Our starting design is a helical minibinder of 78 residues, sitting against an anti-sigma factor antagonist from Streptomycetaceae.

Here is the target: MNSVLHLGLVDTRGQTAALAVAGELDLFTAADLGRGVEEVLNEYSTVILDLAGVTFCDSSGLNALLHLRRHAQDTGGQLALAAPPAQMLRLLTLTGMDSVFALYGSLAEAWAAHPTPGAPPTA

And here is the starting binder: SVRELKKQVKSSYKKLKAIPGFDIEAGDKLLYEGSSYAAELADPGVSPERDKELEKKIKEIIKKLDDLIKKYEKLNNN

A model of the two together, with the target as the first chain:
Amino acid sequence: MNSVLHLGLVDTRGQTAALAVAGELDLFTAADLGRGVEEVLNEYSTVILDLAGVTFCDSSGLNALLHLRRHAQDTGGQLALAAPPAQMLRLLTLTGMDSVFALYGSLAEAWAAHPTPGAPPTA
Amino acid sequence: SVRELKKQVKSSYKKLKAIPGFDIEAGDKLLYEGSSYAAELADPGVSPERDKELEKKIKEIIKKLDDLIKKYEKLNNN
Repeated sequence: MNSVLHLGLVDTRGQTAALAVAGELDLFTAADLGRGVEEVLNEYSTVILDLAGVTFCDSSGLNALLHLRRHAQDTGGQLALAAPPAQMLRLLTLTGMDSVFALYGSLAEAWAAHPTPGAPPTA
Repeated sequence: SVRELKKQVKSSYKKLKAIPGFDIEAGDKLLYEGSSYAAELADPGVSPERDKELEKKIKEIIKKLDDLIKKYEKLNNN
């Protein structure tokens, strides 16, 4: 089976969008990941990637995420990563990239860390 | 080809990961190294000398992954 990547907009609040990432992050899907997330970064200053659906990640996948992080920084925004699966978290830790990204154990934690200015707090 | 070598690294890693009790840290390191070399090999600006070196390194990674598969299959059969 060839590598497959799916991106889906989960939620938006002000200038923050949450984007679900599902499938494999590798050499064959890195370009699609880059294009898809950059399109959202063009409209929202903060993008949270919900990584719970990622089933495989290698160095090409991590490199695509690093390029996206740089892109967000260059445009005055930011990229946050939520719910990386264990295989992906191990690679992030192995490479020291876990300290480079804004990492959260869940999408809810990522939302709490990126509140929309002026919006009322939830509960 | 780089596509074939990349597939072999991924396939061997996935096989290793599926074995109960495998050395996950060693497998993850080999996956990262192998996929990094494959990504560099895919760059058309790489010299012919570096291409040959990268192919050799990727094949060494595949062999190391396959050796780990054999080791953990043997341990699980005992």

The binder's first helix offers lysines to the target's acidic loop residues Glu24, Asp26 and Asp58. Its second helix runs past the target's Ser59, Arg90 and Leu91, and both helices touch the target's Phe56. Every structure and outcome we discuss is computed, not measured. Each round mutates the best design so far, which we call the parent.

## Round 1: K10F+S36N

The binder's Lys10 forms salt bridges with target Glu24 and Asp26, while its Ser36 hydrogen-bonds to target Ser59. This variant is predicted to engage the target far less strongly than the parent. No reliable pose emerges, but phenylalanine cannot pair with acids, a plausible cost.

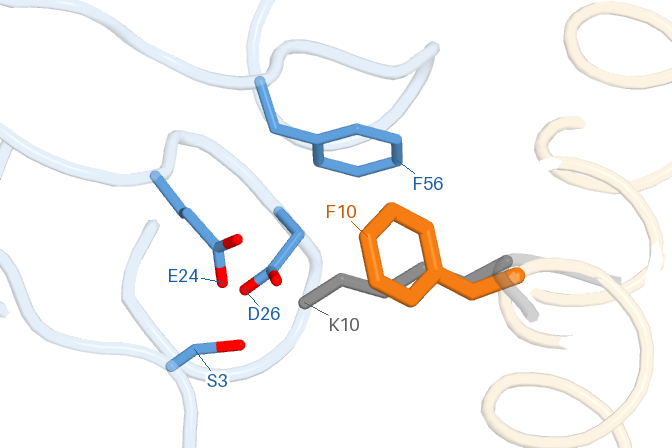
K10F overlaid on the parent's pose, with the old side chain gray, the new one orange, and target Ser3, Glu24, Asp26 and Phe56 blue. Dashes in these pictures mark polar contacts in a single prediction; the text goes by what most predictions agree on, which may be fewer bonds.

## Round 2: R3E+L31K

Arg3 rests on target Phe28, and Leu31 on target Phe56 and Asp58. Carrying R3E+L31K, the binder is impaired in predicted binding. Its placement is uncertain, though burying a charge beside the target's Phe56 may contribute.

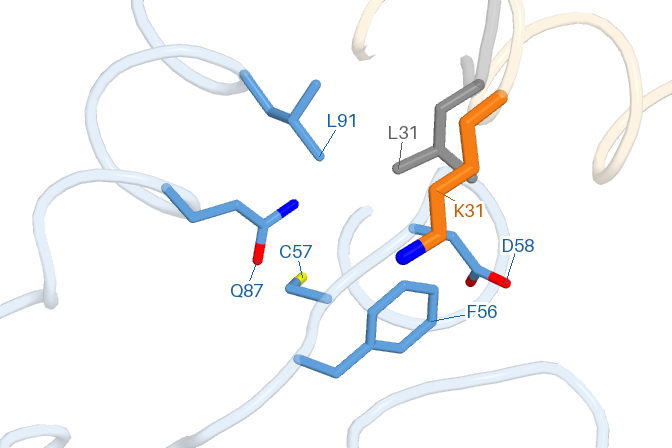
L31K overlaid on the parent's pose, near target Phe56, Asp58 and Leu91.

## Round 3: K29F+S35Q

Lys29 grazes target Leu94, while Ser35 hydrogen-bonds to target Ser59, backbone included. Against the parent, the prediction is far worse. We get no dependable structure, but glutamine may be too long for the serine's niche.

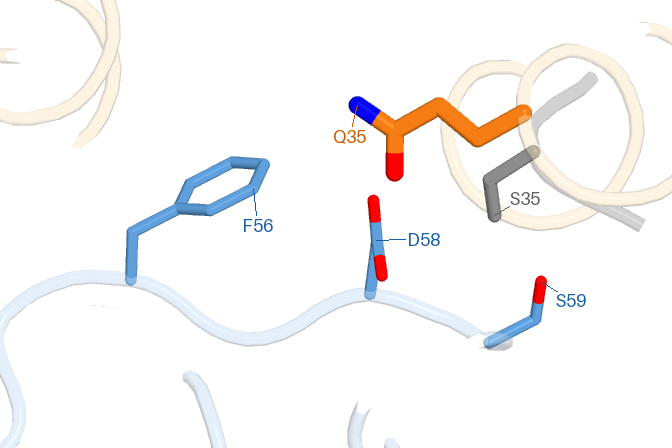
S35Q overlaid on the parent's pose, near target Asp58 and Ser59.

## Round 4: K10R+I24V

Besides its salt bridges, Lys10 contacts target Ser3 and Phe56; Ile24 leans on target Arg90. We expect this variant to bind far less strongly than the parent. The pose is unresolved. Since arginine keeps the charge, perhaps lysine's shape matters, or perhaps valine gives up useful packing.

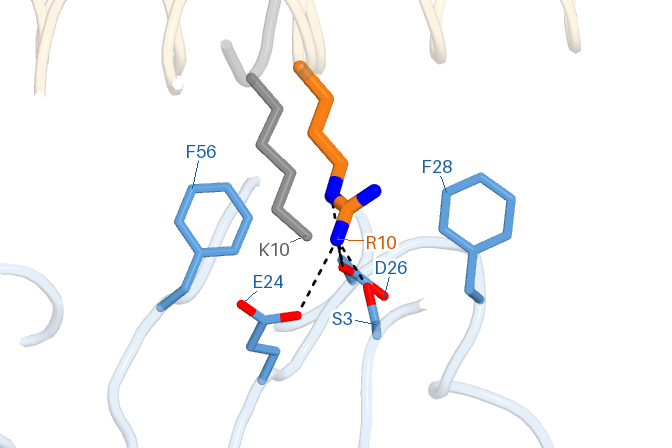
K10R beside target Glu24, Asp26 and Phe56.

## Round 5: F22S+D51A

Phe22 lies in a binder loop and Asp51 in the third helix, neither in steady contact with the target. With F22S+D51A, predicted binding improves greatly, and this becomes the parent. The new residues also stay off the interface, and the binder's Lys6 loses its contacts with target Leu27 and Ser60. The contacts don't explain this gain.

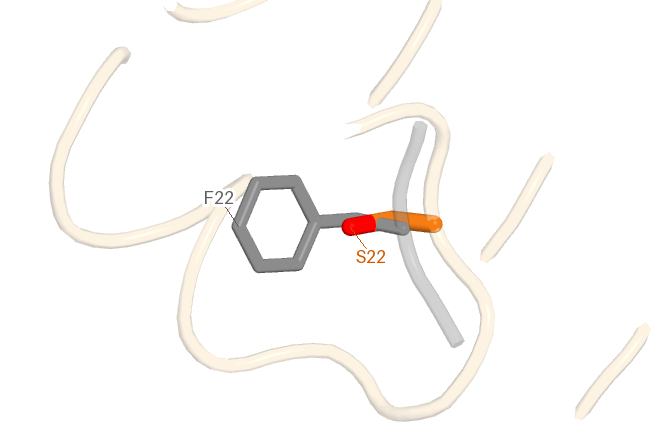
F22S, with no target residue near enough to draw.

## Round 6: R3P+L31V

Arg3 now touches target Asn2 as well as Phe28, and Leu31 still meets target Phe56 and Asp58. The computed result is far worse than the parent's. Without a trustworthy pose, we can only suggest that proline disturbs the helix start, or that valine falls short of leucine's reach.

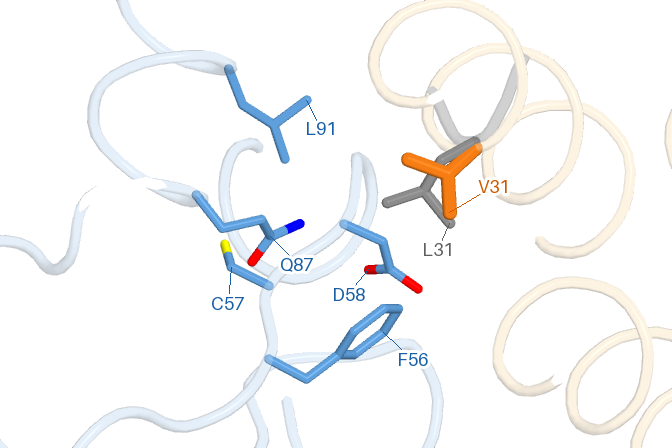
L31V near target Phe56, Asp58 and Leu91.

## Round 7: K14H+Y32N

Lys14 pairs with target Glu24 and touches Phe56; Tyr32 covers target Ser59, Leu62 and Thr95. As modelled, the variant engages the target far less strongly. His14 keeps Phe56 but loses the salt bridge, and Asn32 shifts to target Leu91 and Leu94. Either the missing charge or an amide among leucines could be responsible.

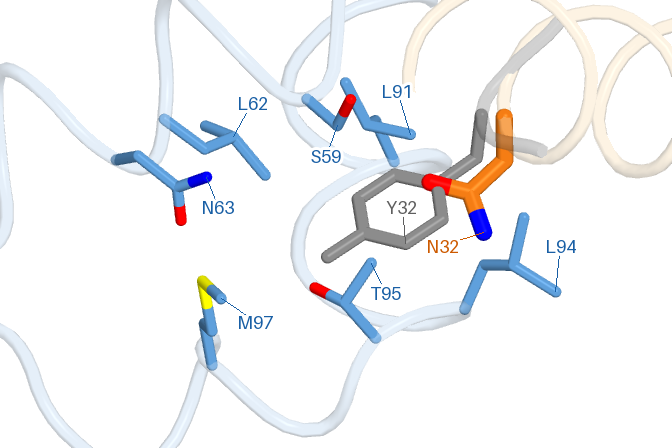
Y32N among target Ser59, Leu62, Leu91, Leu94 and Thr95.

## Round 8: I24W+S35D

Ile24 lies against target Arg90, and Ser35 against target Asp58 and Ser59. Carrying both mutations, the binder is severely impaired in computed binding. No convincing arrangement appears; Asp35 might repel the target's Asp58, and tryptophan might crowd its Arg90.

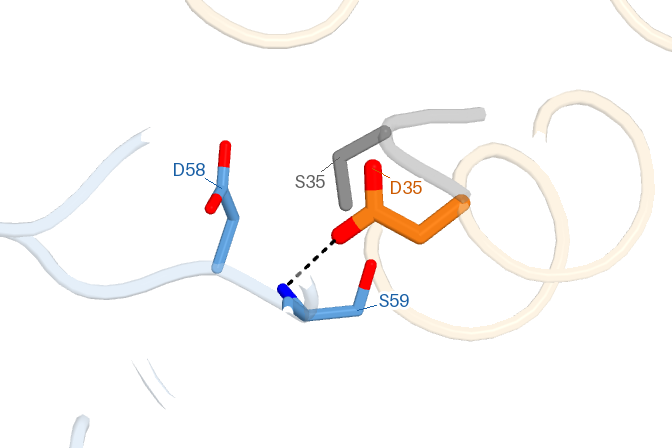
S35D beside target Asp58 and Ser59.

## Round 9: K7I+Y13D

Lys7 only brushes the target's N-terminus, whereas Tyr13 sits on target Phe56 and Gln87. Next to the parent, this pair is predicted to be far worse. The new contacts are uncertain, but trading an aromatic ring for a short acid probably sacrifices packing.

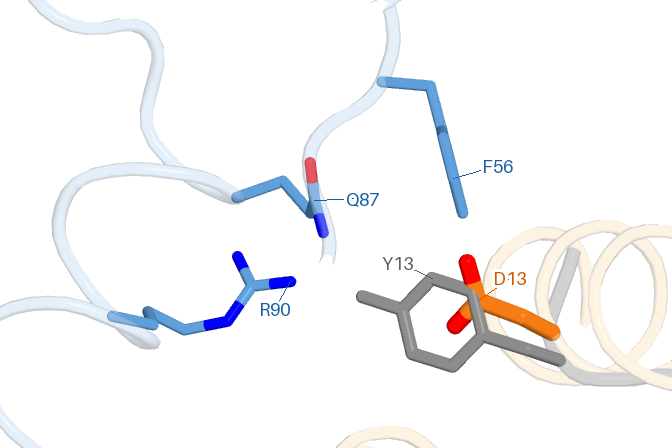
Y13D overlaid on the parent's pose, near target Phe56, Gln87 and Arg90.

## Round 10: K14W+S35N

Lys14 reaches target Glu24 and Phe56, and Ser35 bonds to target Ser59. The variant is expected to hold the target far less strongly. It finds no settled pose. Tryptophan cannot form the salt bridge, and even asparagine may be too large at position 35.

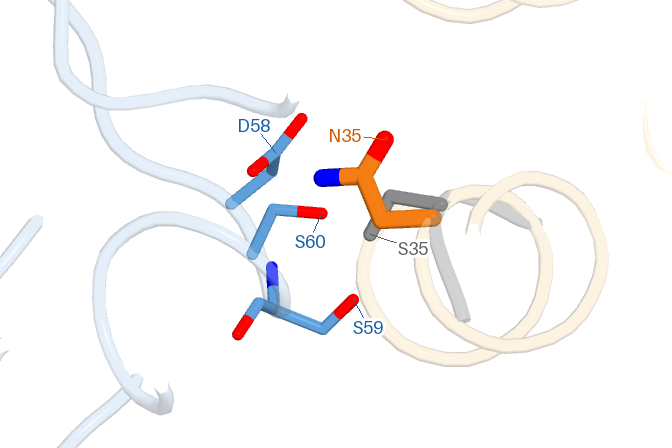
S35N overlaid on the parent's pose, near target Asp58, Ser59 and Ser60.

## Round 11: K7S+Y32L

Lys7 skims target Met1 and Asn2, and Tyr32 rests on target Ser59, Leu62 and Thr95. With K7S+Y32L, predicted binding improves, and we carry both forward. Ser7 makes no steady contact, while Leu32 meets target Ser59, Leu91, Leu94 and Thr95. The binder's Tyr13 also gains a hydrogen bond to target Gln87, and its Glu25 reaches Leu94. Leucine plausibly suits this greasy patch, though we cannot separate the two mutations.

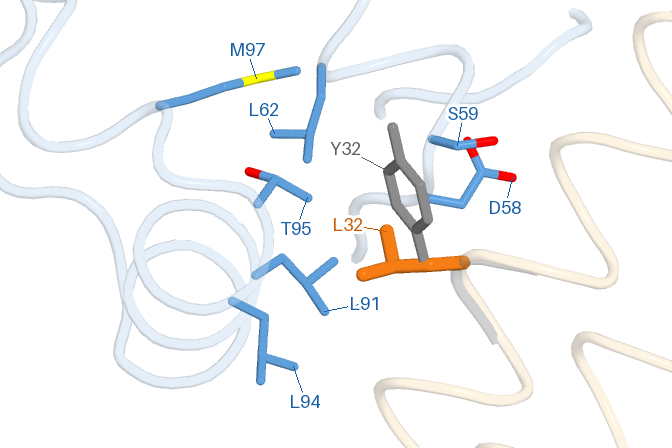
Y32L among target Ser59, Leu91, Leu94 and Thr95.

## Round 12: K29Y+L32M

Lys29 and Leu32 both press on target Leu94, with Leu32 also covering the surrounding patch. Against the parent, the prediction comes out far worse. Tyr29 hardly reaches Leu94, Met32 leaves Leu94 and Thr95 for target Asp58, and the binder's Glu25 and Asp28 lose Leu94 too. Uncovering that leucine is a likely cause.

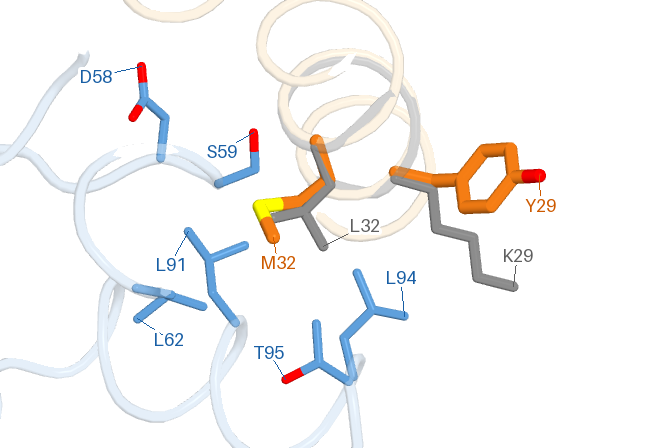
K29Y+L32M near target Asp58, Leu91, Leu94 and Thr95.

## Round 13: D28Q+S35K

Asp28 forms a salt bridge with target Arg90, and Ser35 nestles against target Asp58 and Ser59. This variant is modelled as engaging far less strongly than the parent. Its geometry is unclear, but a neutralized acid and a long lysine in a tight spot could each hurt.

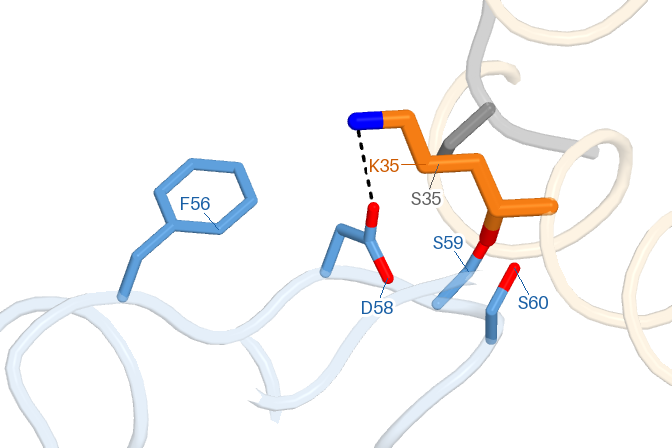
S35K beside target Asp58, Ser59 and Ser60.

## Round 14: E25D+K29A

Glu25 and Lys29, a helical turn apart, both lie against target Leu94. Carrying E25D+K29A, the binder is greatly impaired in predicted binding. Asp25 has no lasting contact, Ala29 only grazes Leu94, and the binder's Asp28 loses it. The longer side chains probably cover that leucine with their carbon stems.

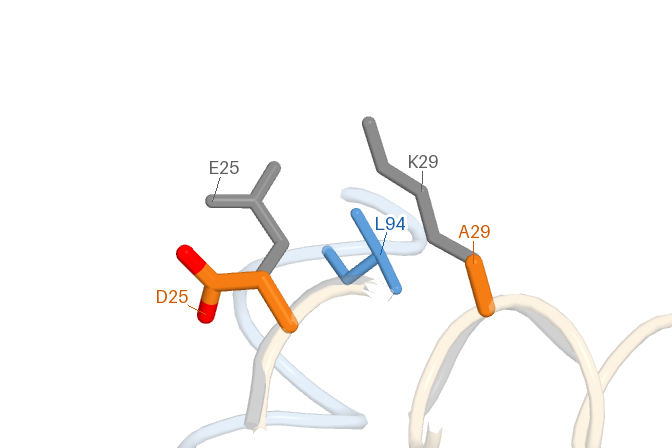
E25D+K29A beside target Leu94.

## Round 15: K6A+A39I

Lys6 pairs with target Asp26 and Asp58 and touches Leu27 and Phe28; Ala39 scarcely reaches target Leu27 and Ser60. The computed result is better, and this variant becomes the parent. Ala6 keeps only Phe28, while Ile39 settles onto target Ser59 and Ser60. The added packing may help, and the salt bridges at position 6 appear dispensable.

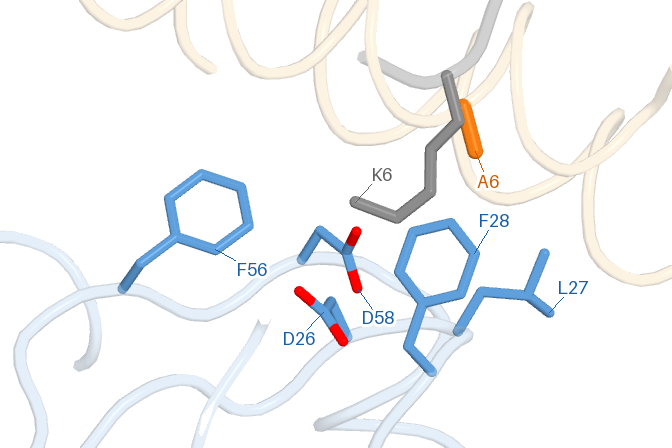
K6A near target Asp26, Leu27, Phe28 and Asp58.

## Round 16: S36A+I39A

Ser36 hydrogen-bonds to target Ser59, and Ile39 covers target Ser59 and Ser60. The variant is predicted to engage the target about as strongly as the parent, which we keep. Both alanines make only glancing contact. So neither old side chain seems essential, and we should hesitate to credit isoleucine for the previous gain.

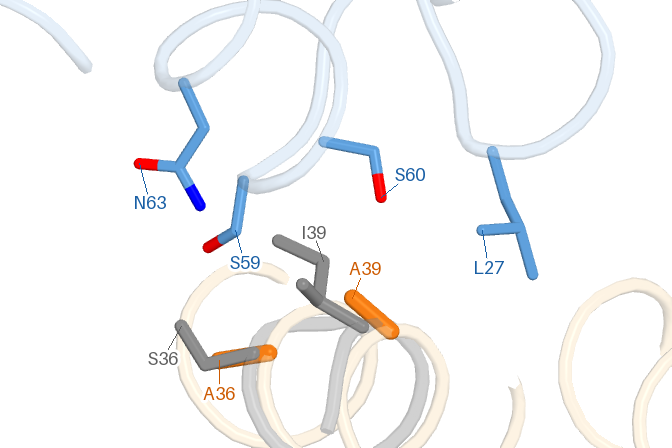
S36A+I39A near target Leu27, Ser59 and Ser60.

## Round 17: D28M+L32Y

Asp28 pairs with target Arg90, and both it and Leu32 touch target Leu91 and Leu94. With D28M+L32Y, modelled binding is severely impaired. Met28 meets target Gln87 and Leu91, and Tyr32 meets target Ser59, Leu91 and Thr95. The salt bridge is gone and neither residue holds Leu94, which may explain the drop.

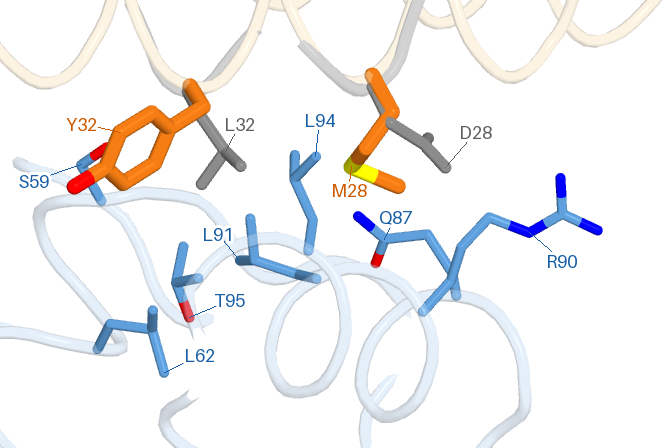
D28M+L32Y among target Gln87, Arg90, Leu91 and Leu94.

## The resulting design

The best design comes from round 15. It carries K6A+K7S+F22S+Y32L+A39I+D51A and is predicted to bind far better than the start, with a confidently modelled interface.

Its sequence is: SVRELASQVKSSYKKLKAIPGSDIEAGDKLLLEGSSYAIELADPGVSPERAKELEKKIKEIIKKLDDLIKKYEKLNNN

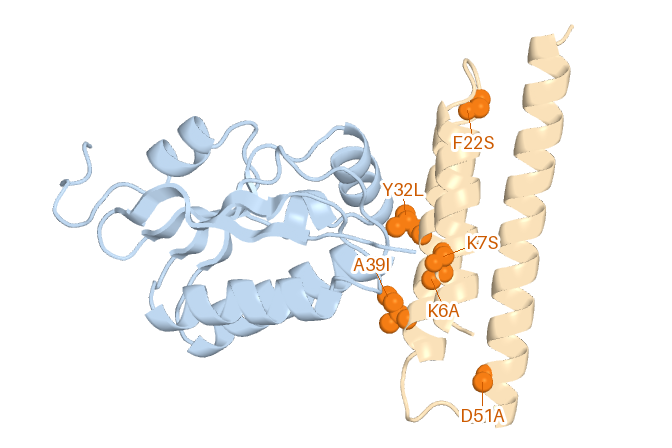
The whole final complex, with the target pale blue, the binder pale orange, and side chains that differ from the start as orange spheres.

So what does this target want? Our mutations come in pairs, so each preference is an inference. On the binder's first helix, the predictions favor lysines at 10 and 14 facing the target's acidic loop, and an aromatic residue at 13 against its Phe56.

On the second helix, they favor leucine at 31, also against Phe56, and leucine at 32 on the target's Leu91, Leu94 and Thr95. They favor isoleucine at 24 and aspartate at 28 by the target's Arg90, long flexible side chains at 25 and 29 over its Leu94, and a small serine at 35 bonding to its Ser59. Binder positions 6, 7, 36 and 39 look more forgiving.

By these predictions, we should avoid enlarging position 35, removing the charges at 10, 14 or 28, placing polar groups at 31 or 32, and uncovering the target's Leu94.